Q: What surface does this nanobody cover on its target, a DNA-binding protein from Bacillaceae?

Target: MEYEEFQNRINEFKQLEMTIPRYYEYIDDDIELTPNDIASIFQKDVKRVRCWFNPGLKHGALPSIDPTRHRCTGRQLKEWLFKRDLRSLMKDKKFMELR

Starting binder: QVQLVESGGGLVQAGDSLRLSCAASGRPLRFQVIGWFRQALGKEREFVAVINLFSGSIYYTDSVKGRFTISRDNAKNTVYLQMNSLKPEDTAVYYCARPKRLSSDDYDEPEEYKYWGQGTQVTVSS

The predicted pose of the binder on its target:
């Protein structure tokens, strides 16, 4: 399942009372976020979040809008997080039934 | 996409109060900033107030400090602007808006805002 399909069907998942990370609902696709913004939202160390932008990250770096000051869109962040979340979502029996 | 709709405007007399609403459709307003601007006839949009719904920070332009109060109701997905002790100088179309960025030093500049409501007219007669 691709991110766009997941996002379009998120209300179906909520109707099934599935546990969906709240950031898929609360973070607008178009908003621009700094590492500090992301760290505050996720209650993470900002140094940890900055590593998400590293080009050598094993499963793909979080894209940046600005090459000198890391920033991403909400969509870029959620797509990047979705690649990591998909494994847990696919374990949910209700999610698999909607496929 | 979040759509913003202002309401609560009207014709009042100086000294009266009004409460404007900025209702958002779609996703909850949690990691967002909502600004209020106003535009008098023949003038440019000017900053009134802003709330960062994530941090709780609130700022007002000097001319409305102590008279206007910004607040929110998360259950209704709405931000309010309570306007007390209204003056004829407050006459304008009032807009709510949300910016491109969650963090900005330029929250008082209209260029920072990507999405705008349609506006609601407030007219304060002497």
């Amino acid at each position: 399942m691709e991110y766009e399909e997941f996002q379009n069907r998120i209300n179906e998942f909520k109707q099934l009372e599935m546990t969906i990370p709240r950031y898929y609902e609360y973070i607008d696709d178009d908003i621009e976020l700094t590492p500090n913004d992301i760290a505050s939202i996720f209650q993470k160390d900002v140094k940890r979040v900055r590593c998400w932008f590293n080009p050598g990250l094993k499963h793909g770096a979080l894209p940046s809008i600005d090459p000198t000051r890391h920033r991403c869109t909400g969509r870029q962040l959620k797509e990047w997080l979705f690649k990591r979340d998909l494994r847990s979502l696919m374990k949910d029996k209700k999610f698999m039934e909607l496929r | 996409q979040v759509q913003l709709v202002e309401s609560g405007g009207g014709l009042v007399q100086a000294g009266d109060s009004l409460r404007l609403s900025c209702a958002a459709s779609g996703r909850p307003l949690r990691f967002q900033v909502i600004g209020w601007f106003r535009q008098a006839l023949g003038k440019e949009r000017e900053f009134v107030a802003v709330i960062n719904l994530f941090s709780g920070s609130i700022y007002y332009t000097d001319s409305v400090k102590g008279r206007f109060t910004i607040s929110r109701d998360n259950a209704k997905n709405t931000v309010y602007l309570q306007m007390n002790s209204l003056k004829p100088e407050d006459t304008a179309v009032y807009y709510c808006a949300r910016p491109k960025r969650l963090s900005s030093d330029d929250y008082d500049e209209p260029e920072e805002y990507k999405y705008w409501g349609q506006g609601t007219q407030v007219t304060v007669s002497s």

A: An acidic loop containing Asp28, Asp30 and Glu32, and the flanking helices, which contribute Tyr26, Asp37, Ser40 and Ile41. Numbering is sequential along each chain, not an antibody scheme. All structures and binding outcomes here are computed, none measured.

Q: Which is predicted to bind more strongly, Q32L+R98K+L102I or the start?

A: The start. Its Gln32 hydrogen-bonds to the target's Asp28, its Arg98 forms a salt bridge there, and its Leu102 lies against the target's Ile31, Leu33 and Asp37. The variant has no reliable pose, so the cause is unclear.

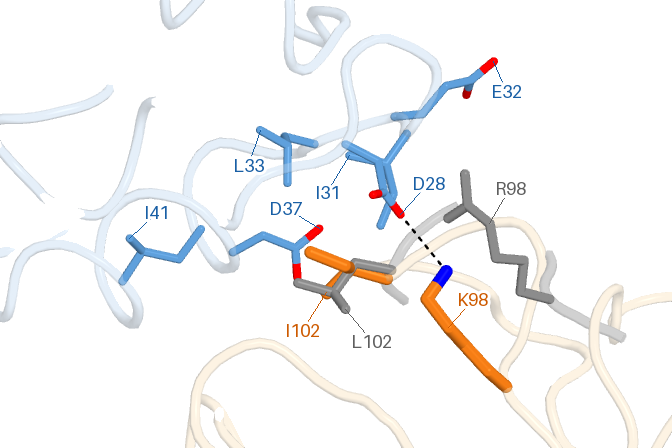
L102I and R98K near the target's Asp28, Ile31 and Leu33, with old side chains gray, new ones orange and target residues blue. Throughout, dashed lines are the polar contacts of just the one model drawn; the discussion ignores those that don't recur across predictions.

Q: Does R98D reduce predicted affinity?

A: Yes, and its placement becomes uncertain. In the binder's CDR3, an acid replaces the positive partner of the target's Asp28, probably turning attraction into repulsion.

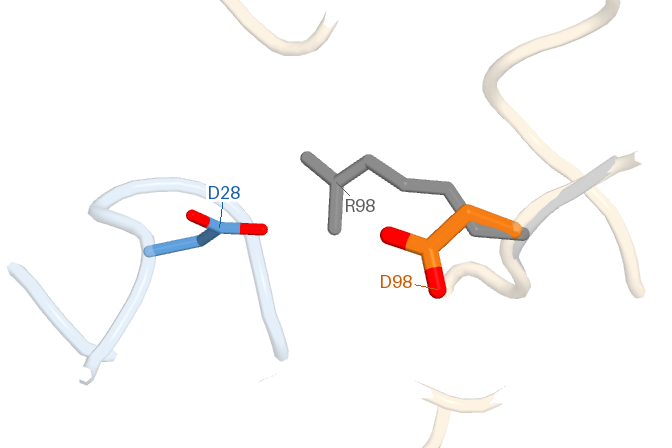
R98D laid onto the earlier design's pose, beside the target's Asp28.

Q: Is F54L tolerated?

A: Yes, and predicted affinity improves. In CDR2, leucine touches the target's Ser40 and Ile41 as phenylalanine did, while the binder's Pro28 gains contact with the target's Glu25. A smaller hydrophobic side chain may fit this helix better. This becomes the working design.

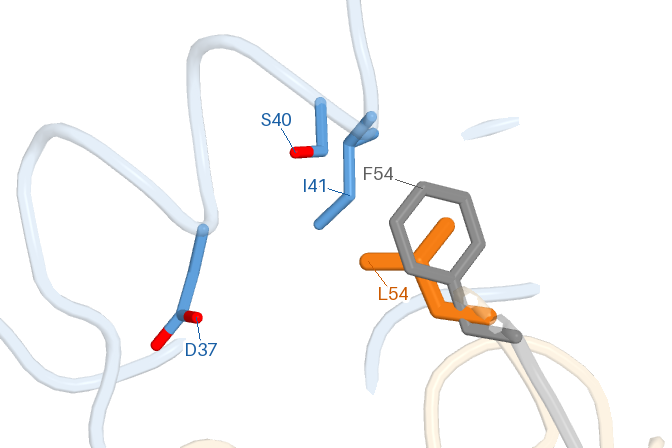
F54L beside the target's Ser40 and Ile41.

Q: How does R30Y+P99A+S104T compare with the working design?

A: It is predicted to bind more strongly. In CDR1, tyrosine replaces arginine against the target's Tyr26, perhaps favoring ring-to-ring packing. The binder's position 99 still only grazes the target, and 104 makes no lasting contact. Its Lys114 gains packing against the target's Asp30, while Pro28 loses the Glu25 contact. No swap earns sole credit, and all three carry forward.

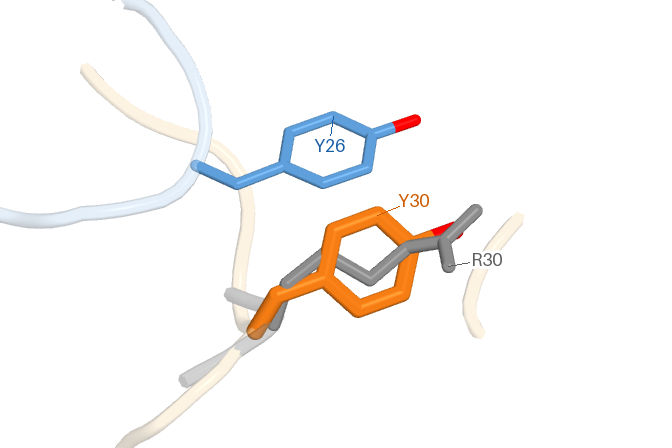
R30Y beside the target's Tyr26.

Q: Does Y30F+R101I+S103K lower expected affinity?

A: Yes, sharply, with no dependable pose. The binder's Tyr30 loses its hydroxyl, Arg101's salt bridge to the target's Glu32 becomes impossible, and a long lysine replaces Ser103, which hydrogen-bonds to the target's Asp37. Any of these could matter.

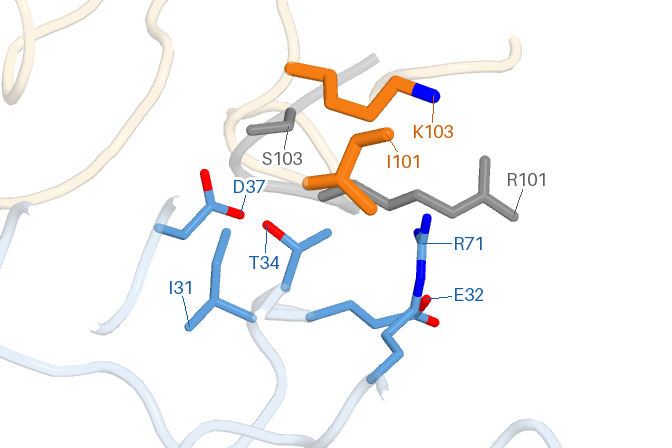
R101I and S103K near the target's Glu32, Asp37 and Arg71.

Q: Is F31L+K100L+L102M tolerated?

A: No, predicted affinity falls steeply. The binder's Leu31 keeps the target's Ile27 and Ile41 but misses Tyr26, which phenylalanine reaches. Its Leu100 and Met102 retain backbone hydrogen bonds to the target's Glu32 and even add packing. Elsewhere, the binder's Arg27 loses a hydrogen bond and Lys114 its packing. A looser CDR1 may outweigh the gains.

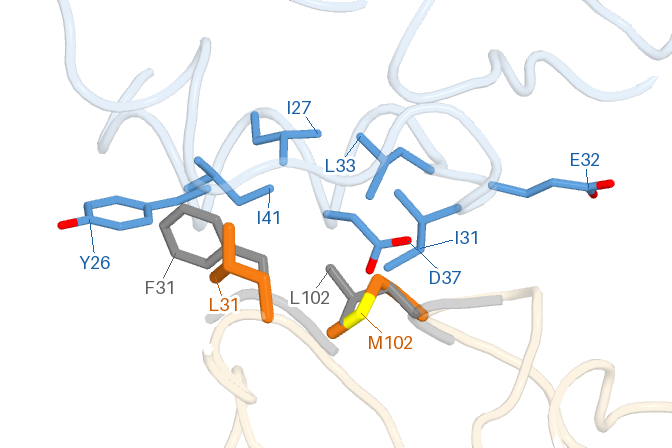
L102M and F31L near the target's Tyr26, Ile27, Leu33 and Ile41.

Q: Which is favored, L102Y+S103P+K114S or the working design?

A: The working design, by a wide predicted margin; the variant cannot be placed confidently. Tyrosine may crowd the binder's Leu102 site, proline lacks the hydroxyl that bonds to the target's Asp37, and serine cannot replace Lys114's salt bridge to the target's Asp30.

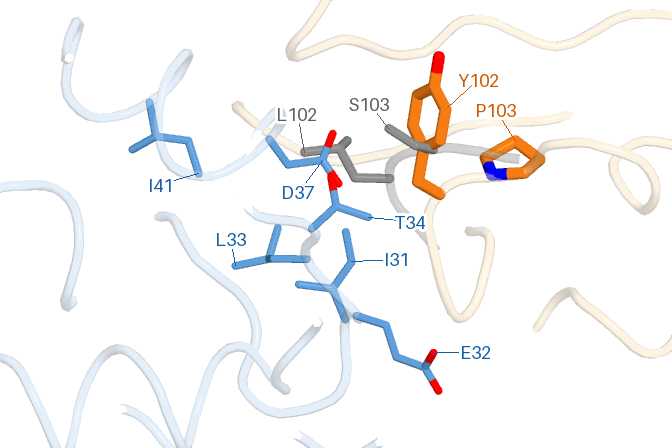
L102Y and S103P near the target's Leu33 and Asp37.

Q: Does R98S weaken predicted binding?

A: Yes, greatly, leaving the pose unresolved. The working design's Arg98 bridges both Asp28 and Asp30 on the target. Since a neutral replacement also costs affinity, the arginine's own contacts probably matter, beyond simply avoiding repulsion.

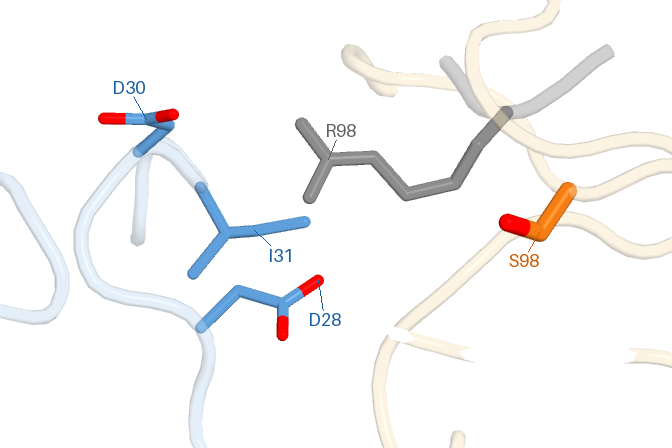
R98S near the target's Asp28 and Asp30.

Q: Is L54I tolerated?

A: No, predicted affinity drops. Both isomers touch the target's Ser40 and Ile41, so the contacts offer no explanation. Isoleucine's branch near the backbone may fit less well.

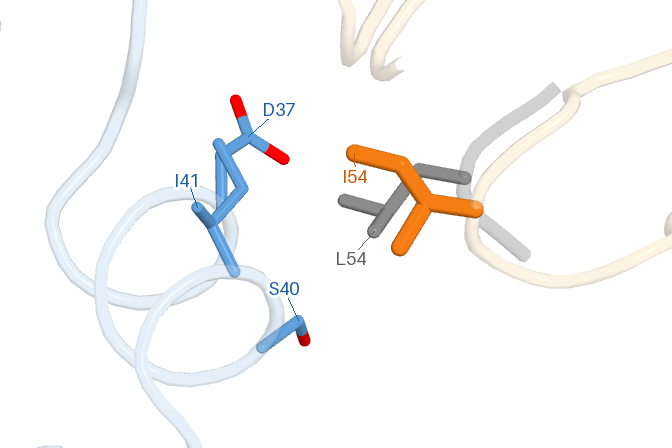
L54I beside the target's Ser40 and Ile41.

Q: How does R27H+L54W+L102Y rank?

A: Far below the working design in predicted binding, with no trustworthy pose. The binder's Arg27 pairs with the target's Asp28 and hydrogen-bonds to the backbone of Tyr24, Glu25 and Ile27. Shorter, mostly neutral histidine is unlikely to do all that, and large rings may overfill both leucine sites.

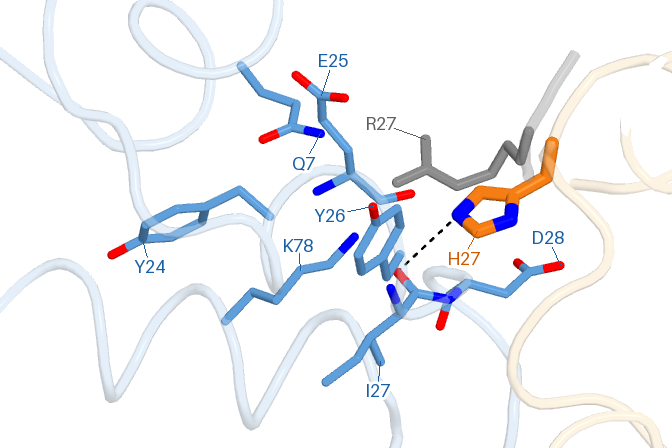
R27H near the target's Tyr24, Glu25, Ile27 and Asp28.

Q: Does Y30Q+R98T+S103A reduce modelled affinity?

A: Yes, heavily. The binder's Gln30 still meets the target's Tyr26, but Thr98 loses both salt bridges and Ala103 merely brushes the target's Asp37, without a hydrogen bond. The loss fits the earlier single swaps at 98, though the others may contribute.

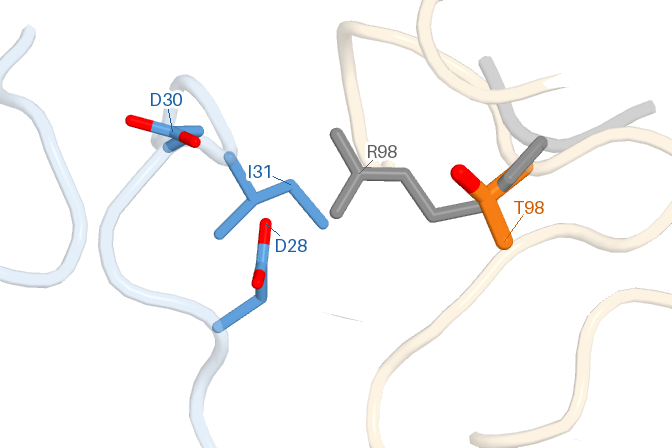
R98T near the target's Asp28 and Asp30.

Q: Is L54G+L102G+S103R tolerated?

A: No, predicted binding is much weaker and the docking uncertain. Glycines strip away two leucines that cover the target's Ile41 and Leu33. Arginine complements the target's Asp37 in charge but may be too long for the serine's place.

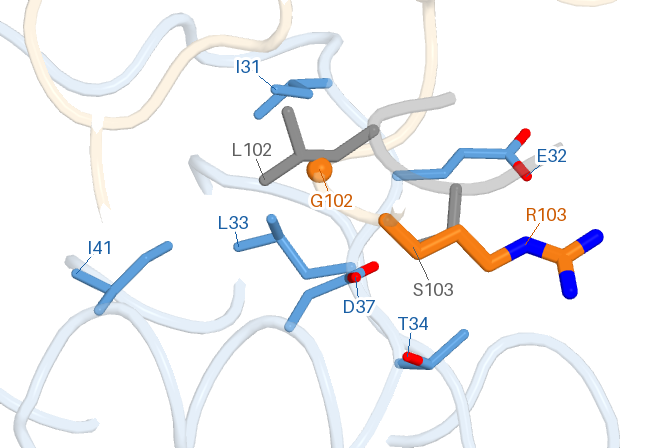
L102G and S103R near the target's Leu33 and Asp37.

Q: Which should bind better, P28L+R98E+A99I or the working design?

A: The working design is predicted to be far stronger, and the variant finds no convincing pose. Glu98 would bring negative charge toward the target's Asp28 and Asp30. The binder also loses Pro28, which rests on the target's Tyr26, and gains bulk at 99.

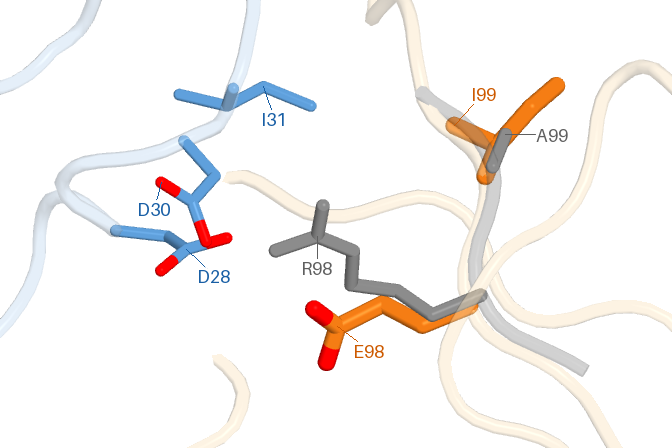
R98E and A99I near the target's Asp28, Asp30 and Ile31.

Q: Does R27N+L54N+L102I cost predicted affinity?

A: Yes, a great deal. The binder's Asn27 makes just a hydrogen bond to the target's Asp28, replacing arginine's network. Its Asn54 trades packing for a hydrogen bond to the target's Ser40. Its Ile102 still packs but loses the backbone bond to the target's Glu32. The new polar contacts seem poor compensation.

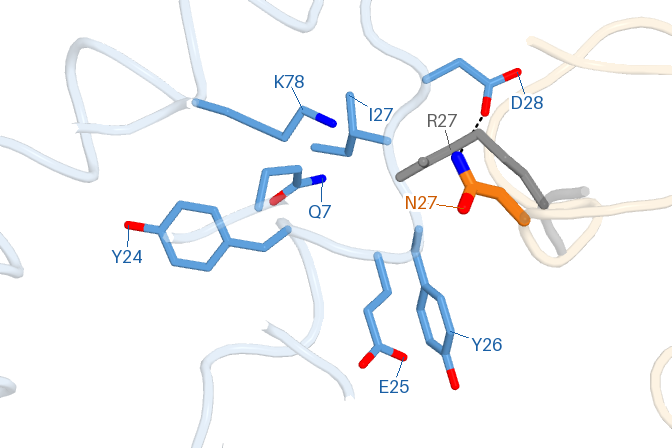
R27N near the target's Tyr24, Glu25, Ile27 and Asp28.

Q: Is F31H+A99G+R101F tolerated?

A: No, expected affinity falls substantially. The binder's more polar His31 keeps the target's Tyr26 and Ile41 but loses Ile27, while Gly99 remains peripheral. Its Phe101 lies against the target's Glu32 and Arg71, removing a nearby like charge but also the salt bridge. Either lost contact could contribute.

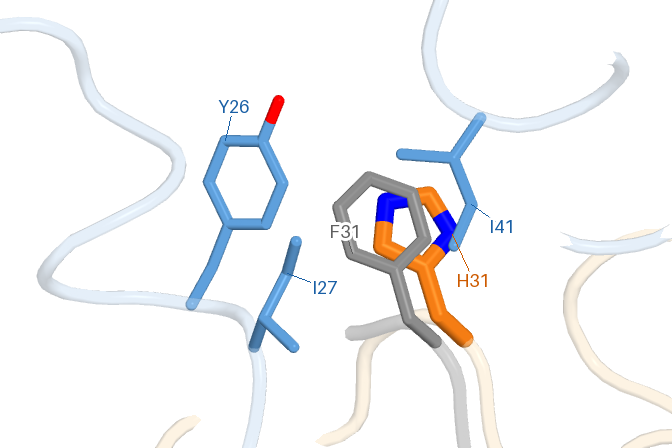
F31H beside the target's Tyr26, Ile27 and Ile41.

Q: Where does R98I+R101V+K114S rank?

A: Far behind the working design in predicted strength, without a settled pose. It removes the binder's positive partners for the target's Asp28, Asp30 and Glu32, probably leaving that loop poorly matched.

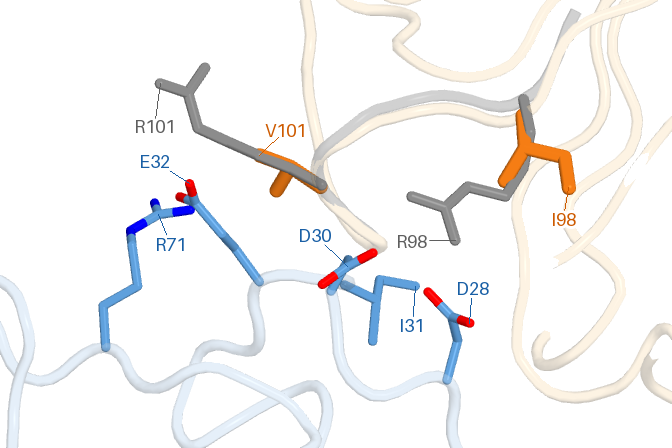
R101V and R98I near the target's Asp28, Asp30 and Glu32.

Q: Does F31I+Q32A+S57N reduce predicted affinity?

A: No, it rises. The binder's Ile31 reaches the target's Tyr26, Ile27 and Ile41, as phenylalanine does and leucine and histidine do not in their designs. Its Ala32 gives up the hydrogen bond to the target's Asp28, its Leu54 loses the target's Ser40, and position 57 still has no stable contact. The contacts leave the gain unexplained, and all three swaps are kept.

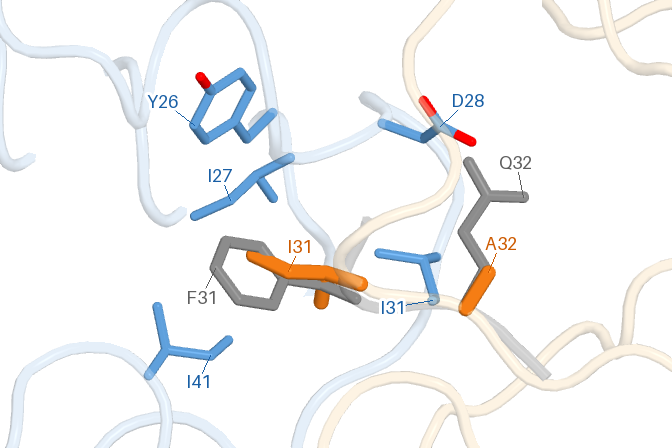
F31I and Q32A near the target's Tyr26, Ile27, Asp28 and Ile41.

Q: Which design is best overall?

A: That one, combining R30Y+F31I+Q32A+F54L+S57N+P99A+S104T. It is predicted to bind far more strongly than the start, with moderate confidence in the interface.

Final binder: QVQLVESGGGLVQAGDSLRLSCAASGRPLYIAVIGWFRQALGKEREFVAVINLLSGNIYYTDSVKGRFTISRDNAKNTVYLQMNSLKPEDTAVYYCARAKRLSTDDYDEPEEYKYWGQGTQVTVSS

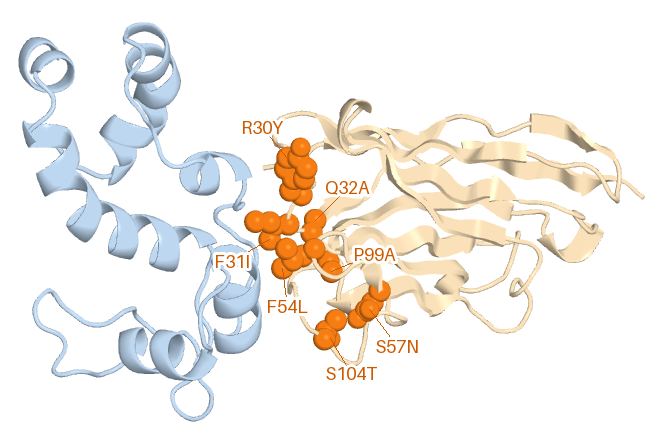
The whole final complex, with the target pale blue, the binder pale orange and side chains that differ from the start as orange spheres.

Q: What does this target want from a binder?

A: The predictions favor positive side chains facing its acidic loop. The binder's Arg98, pairing with the target's Asp28 and Asp30, has the clearest support. Grouped swaps also suggest keeping the binder's Arg27, Arg101 and Lys114, which meet the target's Asp28, Glu32 and Asp30 respectively.

Around these, the predictions favor well-fitted packing: the binder's Pro28 and Tyr30 on the target's Tyr26, a hydrophobic residue at 31 spanning the target's Tyr26, Ile27 and Ile41, and leucine at 54 rather than phenylalanine or isoleucine. The best design also retains Leu102 against the target's Leu33, Ser103 bonded to its Asp37, Tyr115 bonded to its Asp30, and backbone bonds from 100 and 102 to its Glu32.

They disfavor acidic or neutral replacements at 98 and, less certainly, removing the other salt bridges, putting large rings or glycine at 54 and 102, or losing the small hydroxyl side chain at 103.